Biochemist: Which surface does this minibinder cover on its target, the UPF0291 protein BBR47_33060 from Bacillota?

The target is: MVSDAEIKRINELVKKSREEGLTEEEKLEQKALRQKYIDAVKLSLRANLDSIRYVEDLEENKPKQ

The 81-residue starting binder is: SPGFEFVLMIPVWDEENDEPAMAVVVMRSDSALRSFKDAASRNLDDILDYPALRRLVERLDGVRVRRLGDDEEEIRRFLRQ

Here is the predicted structure of the unmutated complex.
Amino acid sequence: MVSDAEIKRINELVKKSREEGLTEEEKLEQKALRQKYIDAVKLSLRANLDSIRYVEDLEENKPKQ
Amino acid sequence: SPGFEFVLMIPVWDEENDEPAMAVVVMRSDSALRSFKDAASRNLDDILDYPALRRLVERLDGVRVRRLGDDEEEIRRFLRQ
């Protein structure tokens, strides 16, 4: 789970990286936050995609040969 | 006659710009929705990077994608579910 503070920090590090560059400590922080963000988005997107159902897939007692 | 339209907003990472972004995926038919769902499900790790998502969508009929800038509030809403 990515907190509001973590999302804000991600955006602060992007801005700092562009304006002055990051320290080695901040580069490690950015890498960790990026991965946490990606993992959270993947989990949410997988759930959303899996929730999509088609009407023909919801029918019960489909005919057999 | 009115067209089918399904819109999905996905927070992504954009490695070309090294930043978070919001992708807007628009699907204009039931077949486009099926194609996107199938392709995205098989390539889930890839579509979390905006350039890769764009390339995937370019191979699909009836699917478009564009990038919005970072929208902290929208990203937070998506991740809280």

Structural biologist: A largely helical one, with a hydrophobic stretch from target Tyr37 to Tyr54 and charges at Arg18, Arg34, Lys42 and Glu56. All structures and binding effects here are predicted, not measured. Each step is compared with the template, the best design so far.

Biochemist: What do V12K in the binder's first strand and D30F in its first helix do?

Structural biologist: Predicted binding is weaker. In the template, Val12 makes a backbone hydrogen bond to target Tyr37, and Asp30 grazes target Tyr54. The variant cannot be placed reliably, so the cause is unclear.

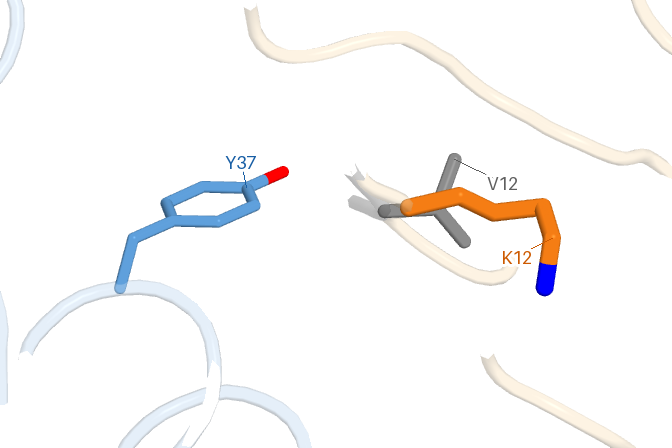
V12K near target Tyr37, with the old side chain gray, the new orange and target residues blue. Only one of the repeated predictions is pictured each time, with dashes for its possible hydrogen bonds; the discussion ignores those that don't recur across predictions.

Biochemist: And P11F with W13D, both in the first strand?

Structural biologist: They are predicted to impair binding greatly. Binder Pro11 rests on target Val41, and Trp13 on target Ile10, Arg34, Tyr37 and Ile38. No dependable pose emerges, but aspartate probably suits that greasy patch poorly.

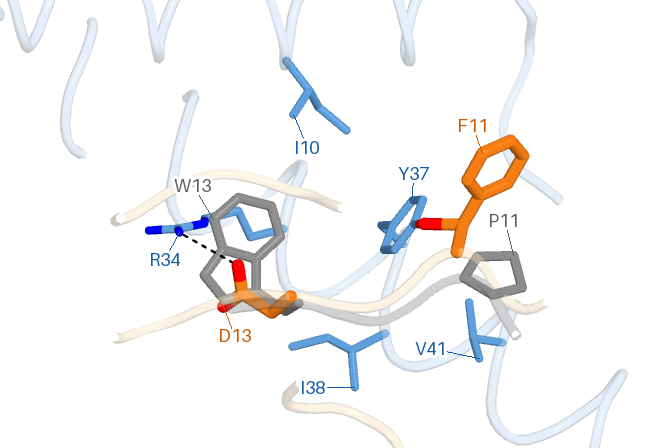
W13D and P11F with target Ile10, Arg34, Tyr37, Ile38 and Val41.

Biochemist: What about E19M in the second strand with R34P in the first helix?

Structural biologist: That variant is far inferior by the score, its pose uncertain. It removes the charges behind salt bridges to target Arg18 and Glu56, and proline may also distort the helix.

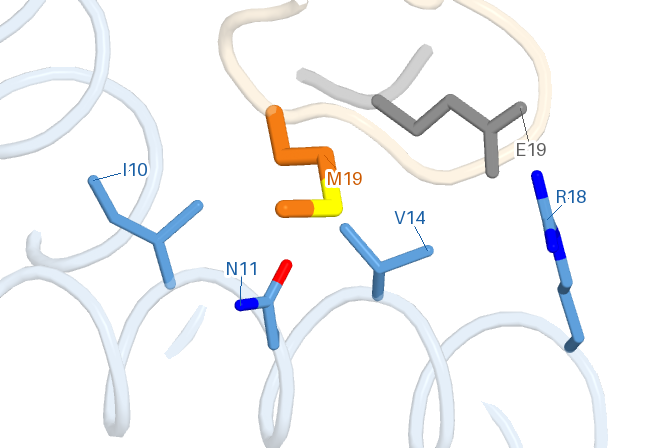
E19M overlaid on the template's pose, near target Val14 and Arg18.

Biochemist: How does the loop swap D70N fare?

Structural biologist: Predicted binding is much stronger, making this the template. Asp70 has no steady partner, whereas Asn70 hydrogen-bonds to target Asn11, perhaps because an amide can donate as well as accept. Binder Glu72 also bonds to that asparagine and binder Leu79 meets target Tyr37, though binder Glu15 loses its bridge to target Arg34.

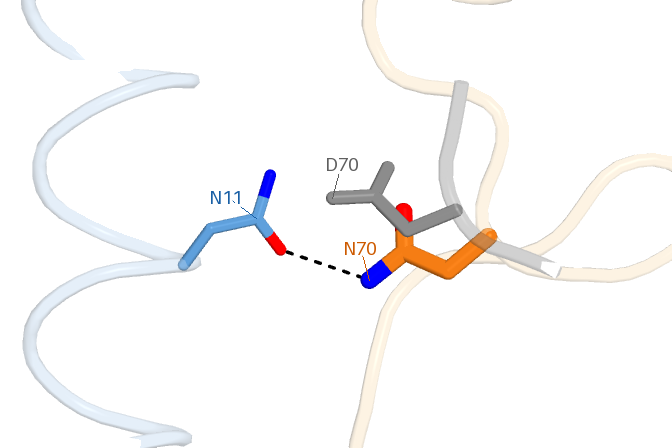
D70N beside target Asn11.

Biochemist: Next, S41L in the first helix and L48S in the following loop?

Structural biologist: They are predicted to improve binding, and both carry forward. Leu41 lies against target Arg46 and Leu49, where serine hardly reaches. That may outweigh Ser48's looser contact with target Ile38, Val41 and Lys42.

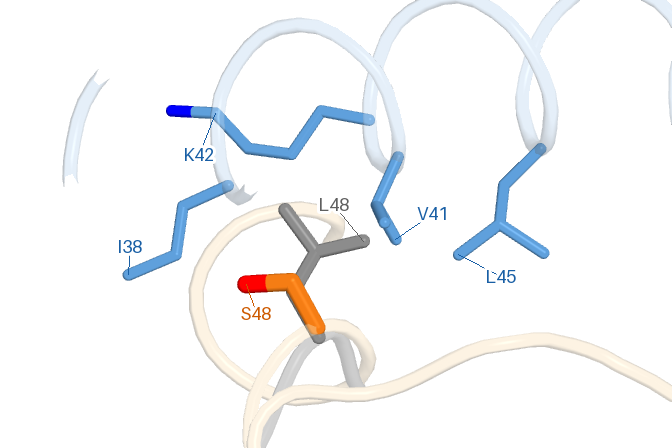
L48S with target Ile38, Val41, Lys42 and Leu45.

Biochemist: And R34H alone?

Structural biologist: Predicted binding is about unchanged, so the template stays. Histidine keeps the contact with target Tyr54 but loses the bridge to target Glu56, suggesting that bridge adds little.

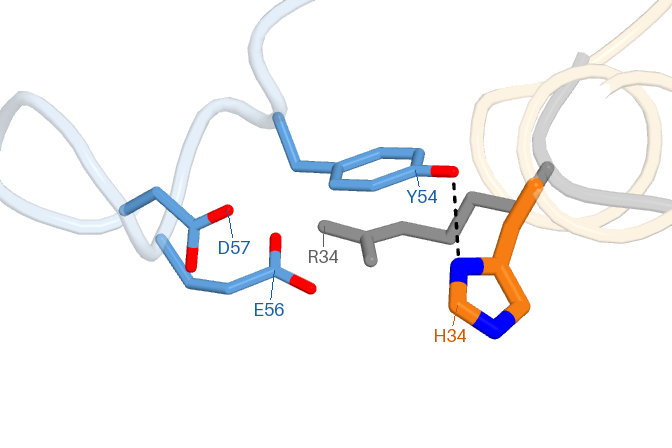
R34H near target Tyr54, Glu56 and Asp57.

Biochemist: What of A40S and D45L, along the same helix?

Structural biologist: Predicted binding is far weaker, with no trustworthy pose. Ala40 only brushes target Leu49, while Asp45 pairs with target Lys42. Losing that charge is a plausible cause, though the swaps are not separated.

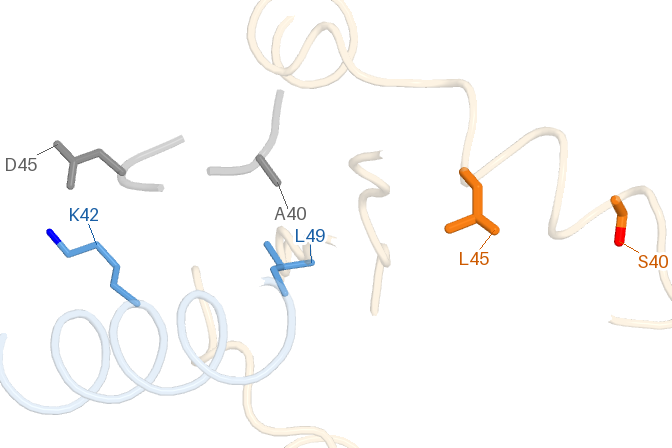
D45L and A40S overlaid on the template's pose, with target Lys42 and Leu49.

Biochemist: Suppose D45S comes with E72R, in the third helix?

Structural biologist: By the score, that is greatly inferior. Ser45 offers target Lys42 a hydrogen bond in place of a salt bridge. Arg72 gives up glutamate's contacts with target Ile7 and Asn11, and binder Arg76 also leaves that isoleucine.

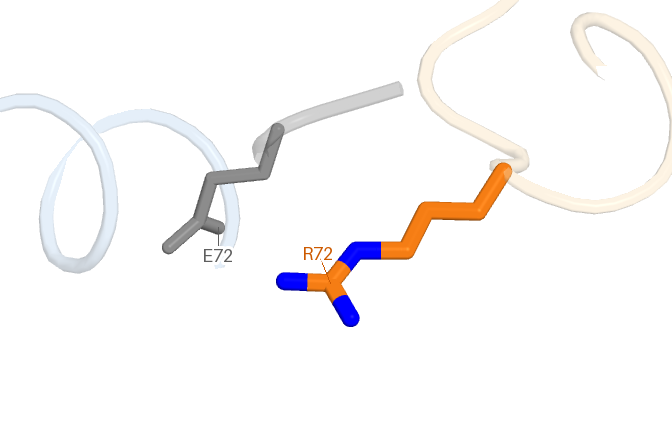
E72R, with the old binder overlaid on the new pose and no target residue near enough to draw.

Biochemist: How about L41I with F78H, a third-helix swap?

Structural biologist: This pair is superior by the score and joins the template. Local contacts don't explain it: Ile41 keeps target Leu49 but loses Arg46, and His78 largely withdraws from target Ser44 and Asn48. The benefit may lie elsewhere, as binder Leu8 reaches target Asn48, and binder Lys37 gains contacts with target Ile52 and the Leu49 backbone.

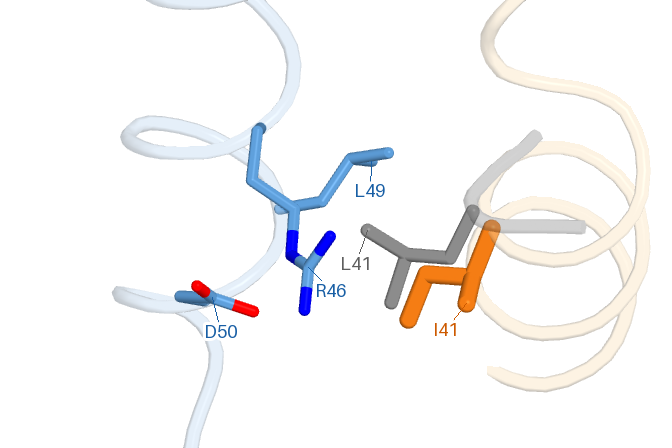
L41I with target Arg46, Leu49 and Asp50.

Biochemist: And R76V with L79P, also in the third helix?

Structural biologist: They are predicted to impair binding severely. Position 76 loses target Asp4 and Ile7, and position 79 loses target Val2, Tyr37, Ala40 and Val41. The hydrogen bonds to target Asn11 vanish too, so proline may be unsettling the whole helix.

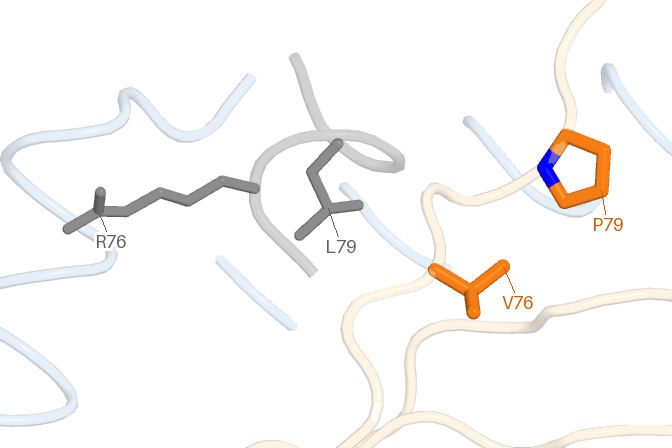
L79P and R76V, with the old binder overlaid on the new pose and no target residue within drawing range.

Biochemist: What happens with W13M and I41W?

Structural biologist: Predicted binding weakens. Met13 still meets target Arg34, Tyr37 and Ile38, and Trp41 adds target Arg46 and Asp50. However, binder Pro11, Glu19 and Phe36 lose packing, hinting that the altered bulk shifts the fit.

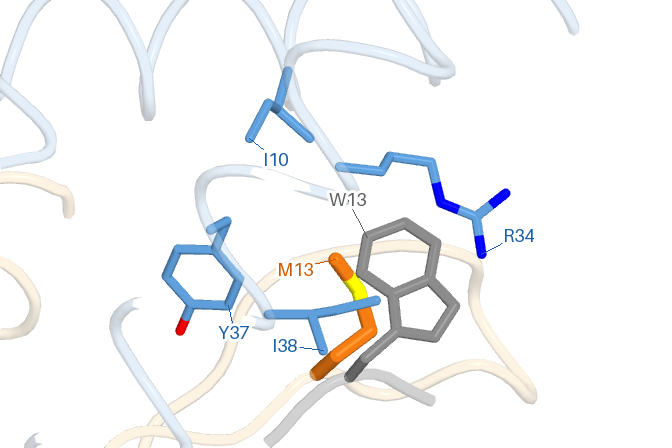
W13M among target Ile10, Arg34, Tyr37 and Ile38.

Biochemist: What does E72T do by itself?

Structural biologist: It is inferior by the score. Threonine retains target Ile7 but loses target Lys8 and the hydrogen bond to Asn11. Glutamate's reach, and perhaps its charge beside that lysine, seems to matter.

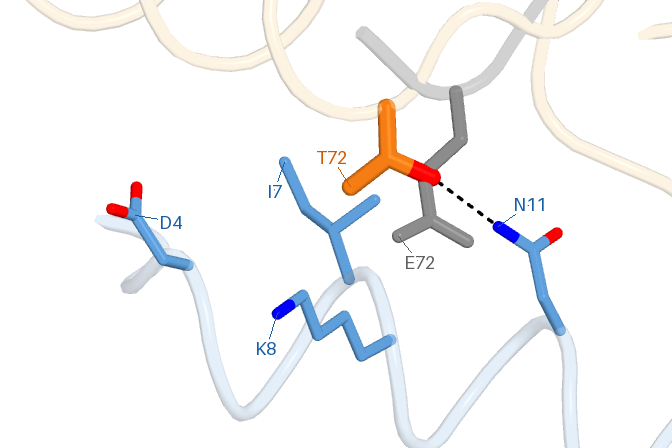
E72T with target Asp4, Ile7, Lys8 and Asn11.

Biochemist: And D38E with D46E, in the first helix?

Structural biologist: The score is essentially level, and neither is kept. Neither position steadily touches the target, before or after, although binder Asp30 ends up near the like-charged target Glu56.

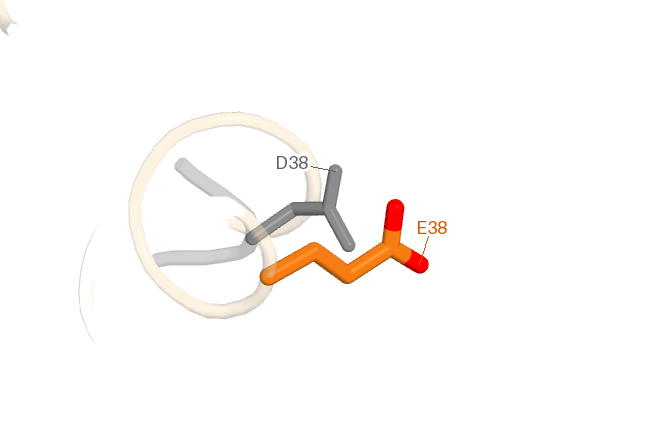
D38E, with no target residue close enough to show.

Biochemist: What about the loop swaps N17R and S48A?

Structural biologist: Predicted binding is similar, so the template stands. Position 17 bonds to target Arg18 through the backbone, which may explain its tolerance. Ala48 keeps target Lys42 and adds Val41, without evident benefit.

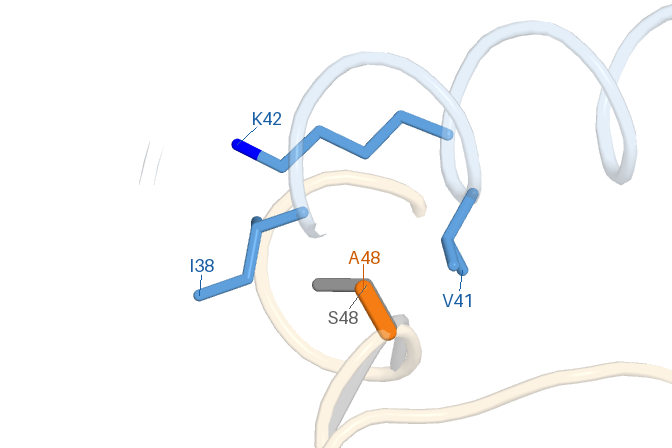
S48A near target Ile38, Val41 and Lys42.

Biochemist: Then P20A in the second strand, with D45P?

Structural biologist: This step makes predicted binding much weaker. Ala20 holds target Tyr37 but loses Ile10, and Pro45 touches target Lys42 without a salt bridge, possibly straining its own helix. Binder Asn70 also loses its bond to target Asn11.

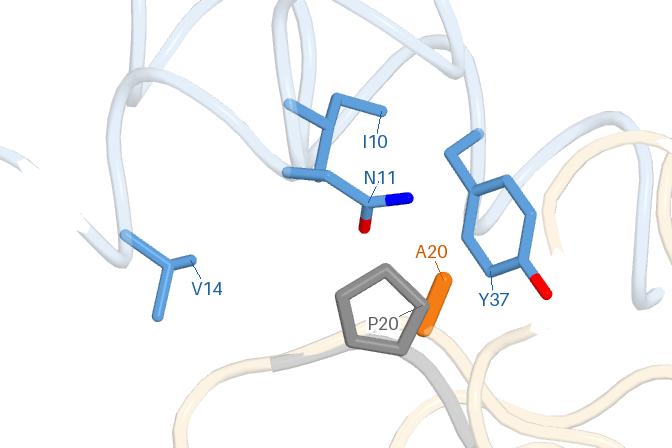
P20A with target Ile10, Asn11, Val14 and Tyr37.

Biochemist: How do I10V, in the first strand, and E72K compare?

Structural biologist: They are predicted to impair binding. Val10 still contacts target Leu45. Lys72 touches target Asn11 without hydrogen bonding and leaves target Ile7 and Lys8, making it the likelier cause.

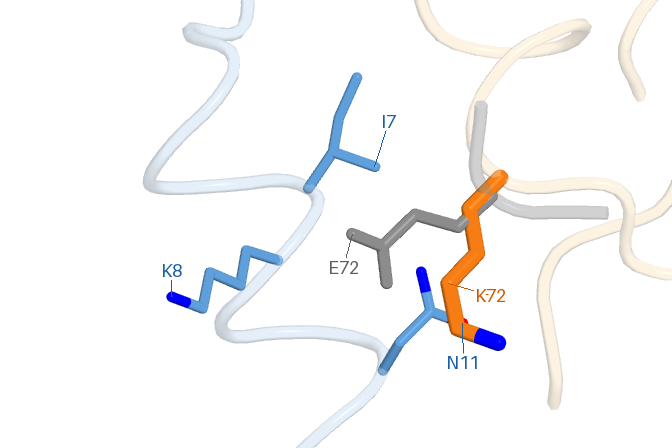
E72K beside target Ile7, Lys8 and Asn11.

Biochemist: And K37E in the first helix, with E72D?

Structural biologist: The score rates that inferior. Glu37 gains a salt bridge to target Arg53 but forfeits lysine's hydrogen bonds to the backbone of target Leu49 and Ile52. Asp72 scarcely reaches target Ile7 and Asn11, suggesting charge alone is insufficient there.

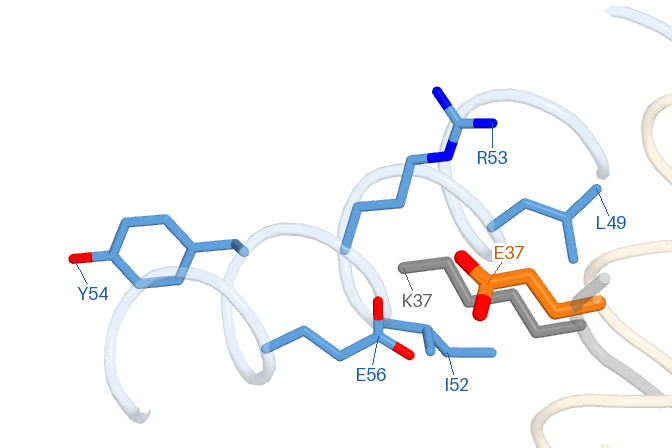
K37E with target Leu49, Ile52, Arg53 and Tyr54.

Biochemist: What of M27I in the second strand and E74A in the third helix?

Structural biologist: Predicted binding hardly moves, and the template is retained. Both positions lack steady target contacts in either form, which probably explains it.

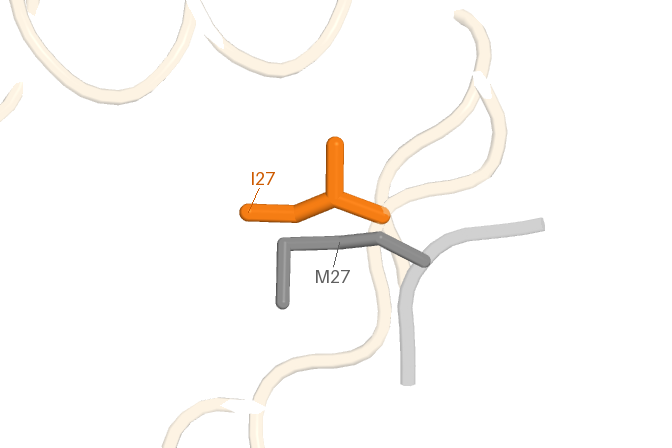
M27I, with no target residue near enough to appear.

Biochemist: And K37F with D45Q?

Structural biologist: Predicted binding is far weaker. Phe37 lies against target Leu49 and Ile52, but its ring cannot replace lysine's bonds to their backbone. Gln45 only skims target Lys42. Both polar losses may contribute.

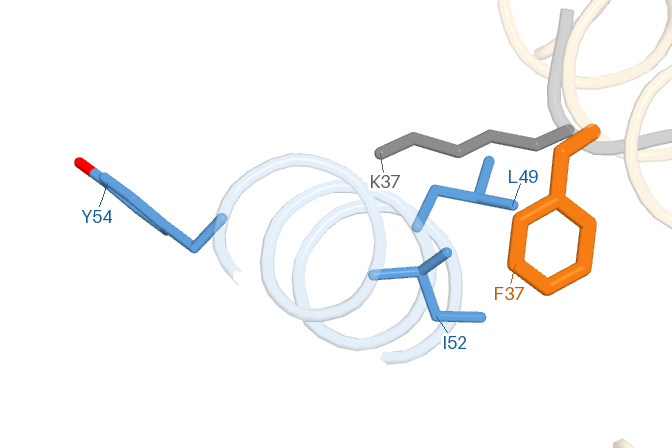
K37F near target Leu49, Ile52 and Tyr54.

Biochemist: Which design ranks best overall?

Structural biologist: The one carrying S41I, L48S, D70N and F78H, with a confidently modelled interface and much stronger predicted binding than the start.

Its sequence is: SPGFEFVLMIPVWDEENDEPAMAVVVMRSDSALRSFKDAAIRNLDDISDYPALRRLVERLDGVRVRRLGNDEEEIRRHLRQ

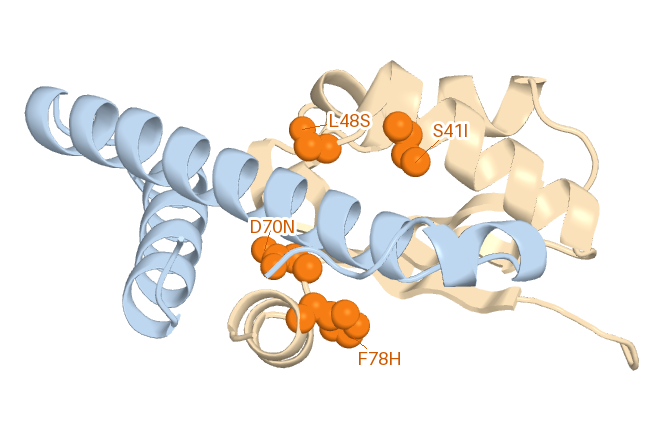
The final complex, target pale blue and binder pale orange, with side chains that differ from the start as orange spheres.

Biochemist: So what does this target want from a binder?

Structural biologist: The predictions favor hydrophobic cover from target Tyr37 to Ile52, supplied by binder Ile10, Pro11, Trp13, Pro20, Ile41, Leu44 and Leu79. Around it they favor precise polar partners, most clearly an amide at binder position 70 and a long acidic side chain at 72, both meeting target Asn11. Paired swaps also point to aspartate at 45 for target Lys42, and lysine at 37 for the target backbone. The predictions argue against shortening binder Glu72 or reversing its charge and, less directly, against neutralizing Asp45, putting charges at 12 or 13, or introducing proline into the contacting helices.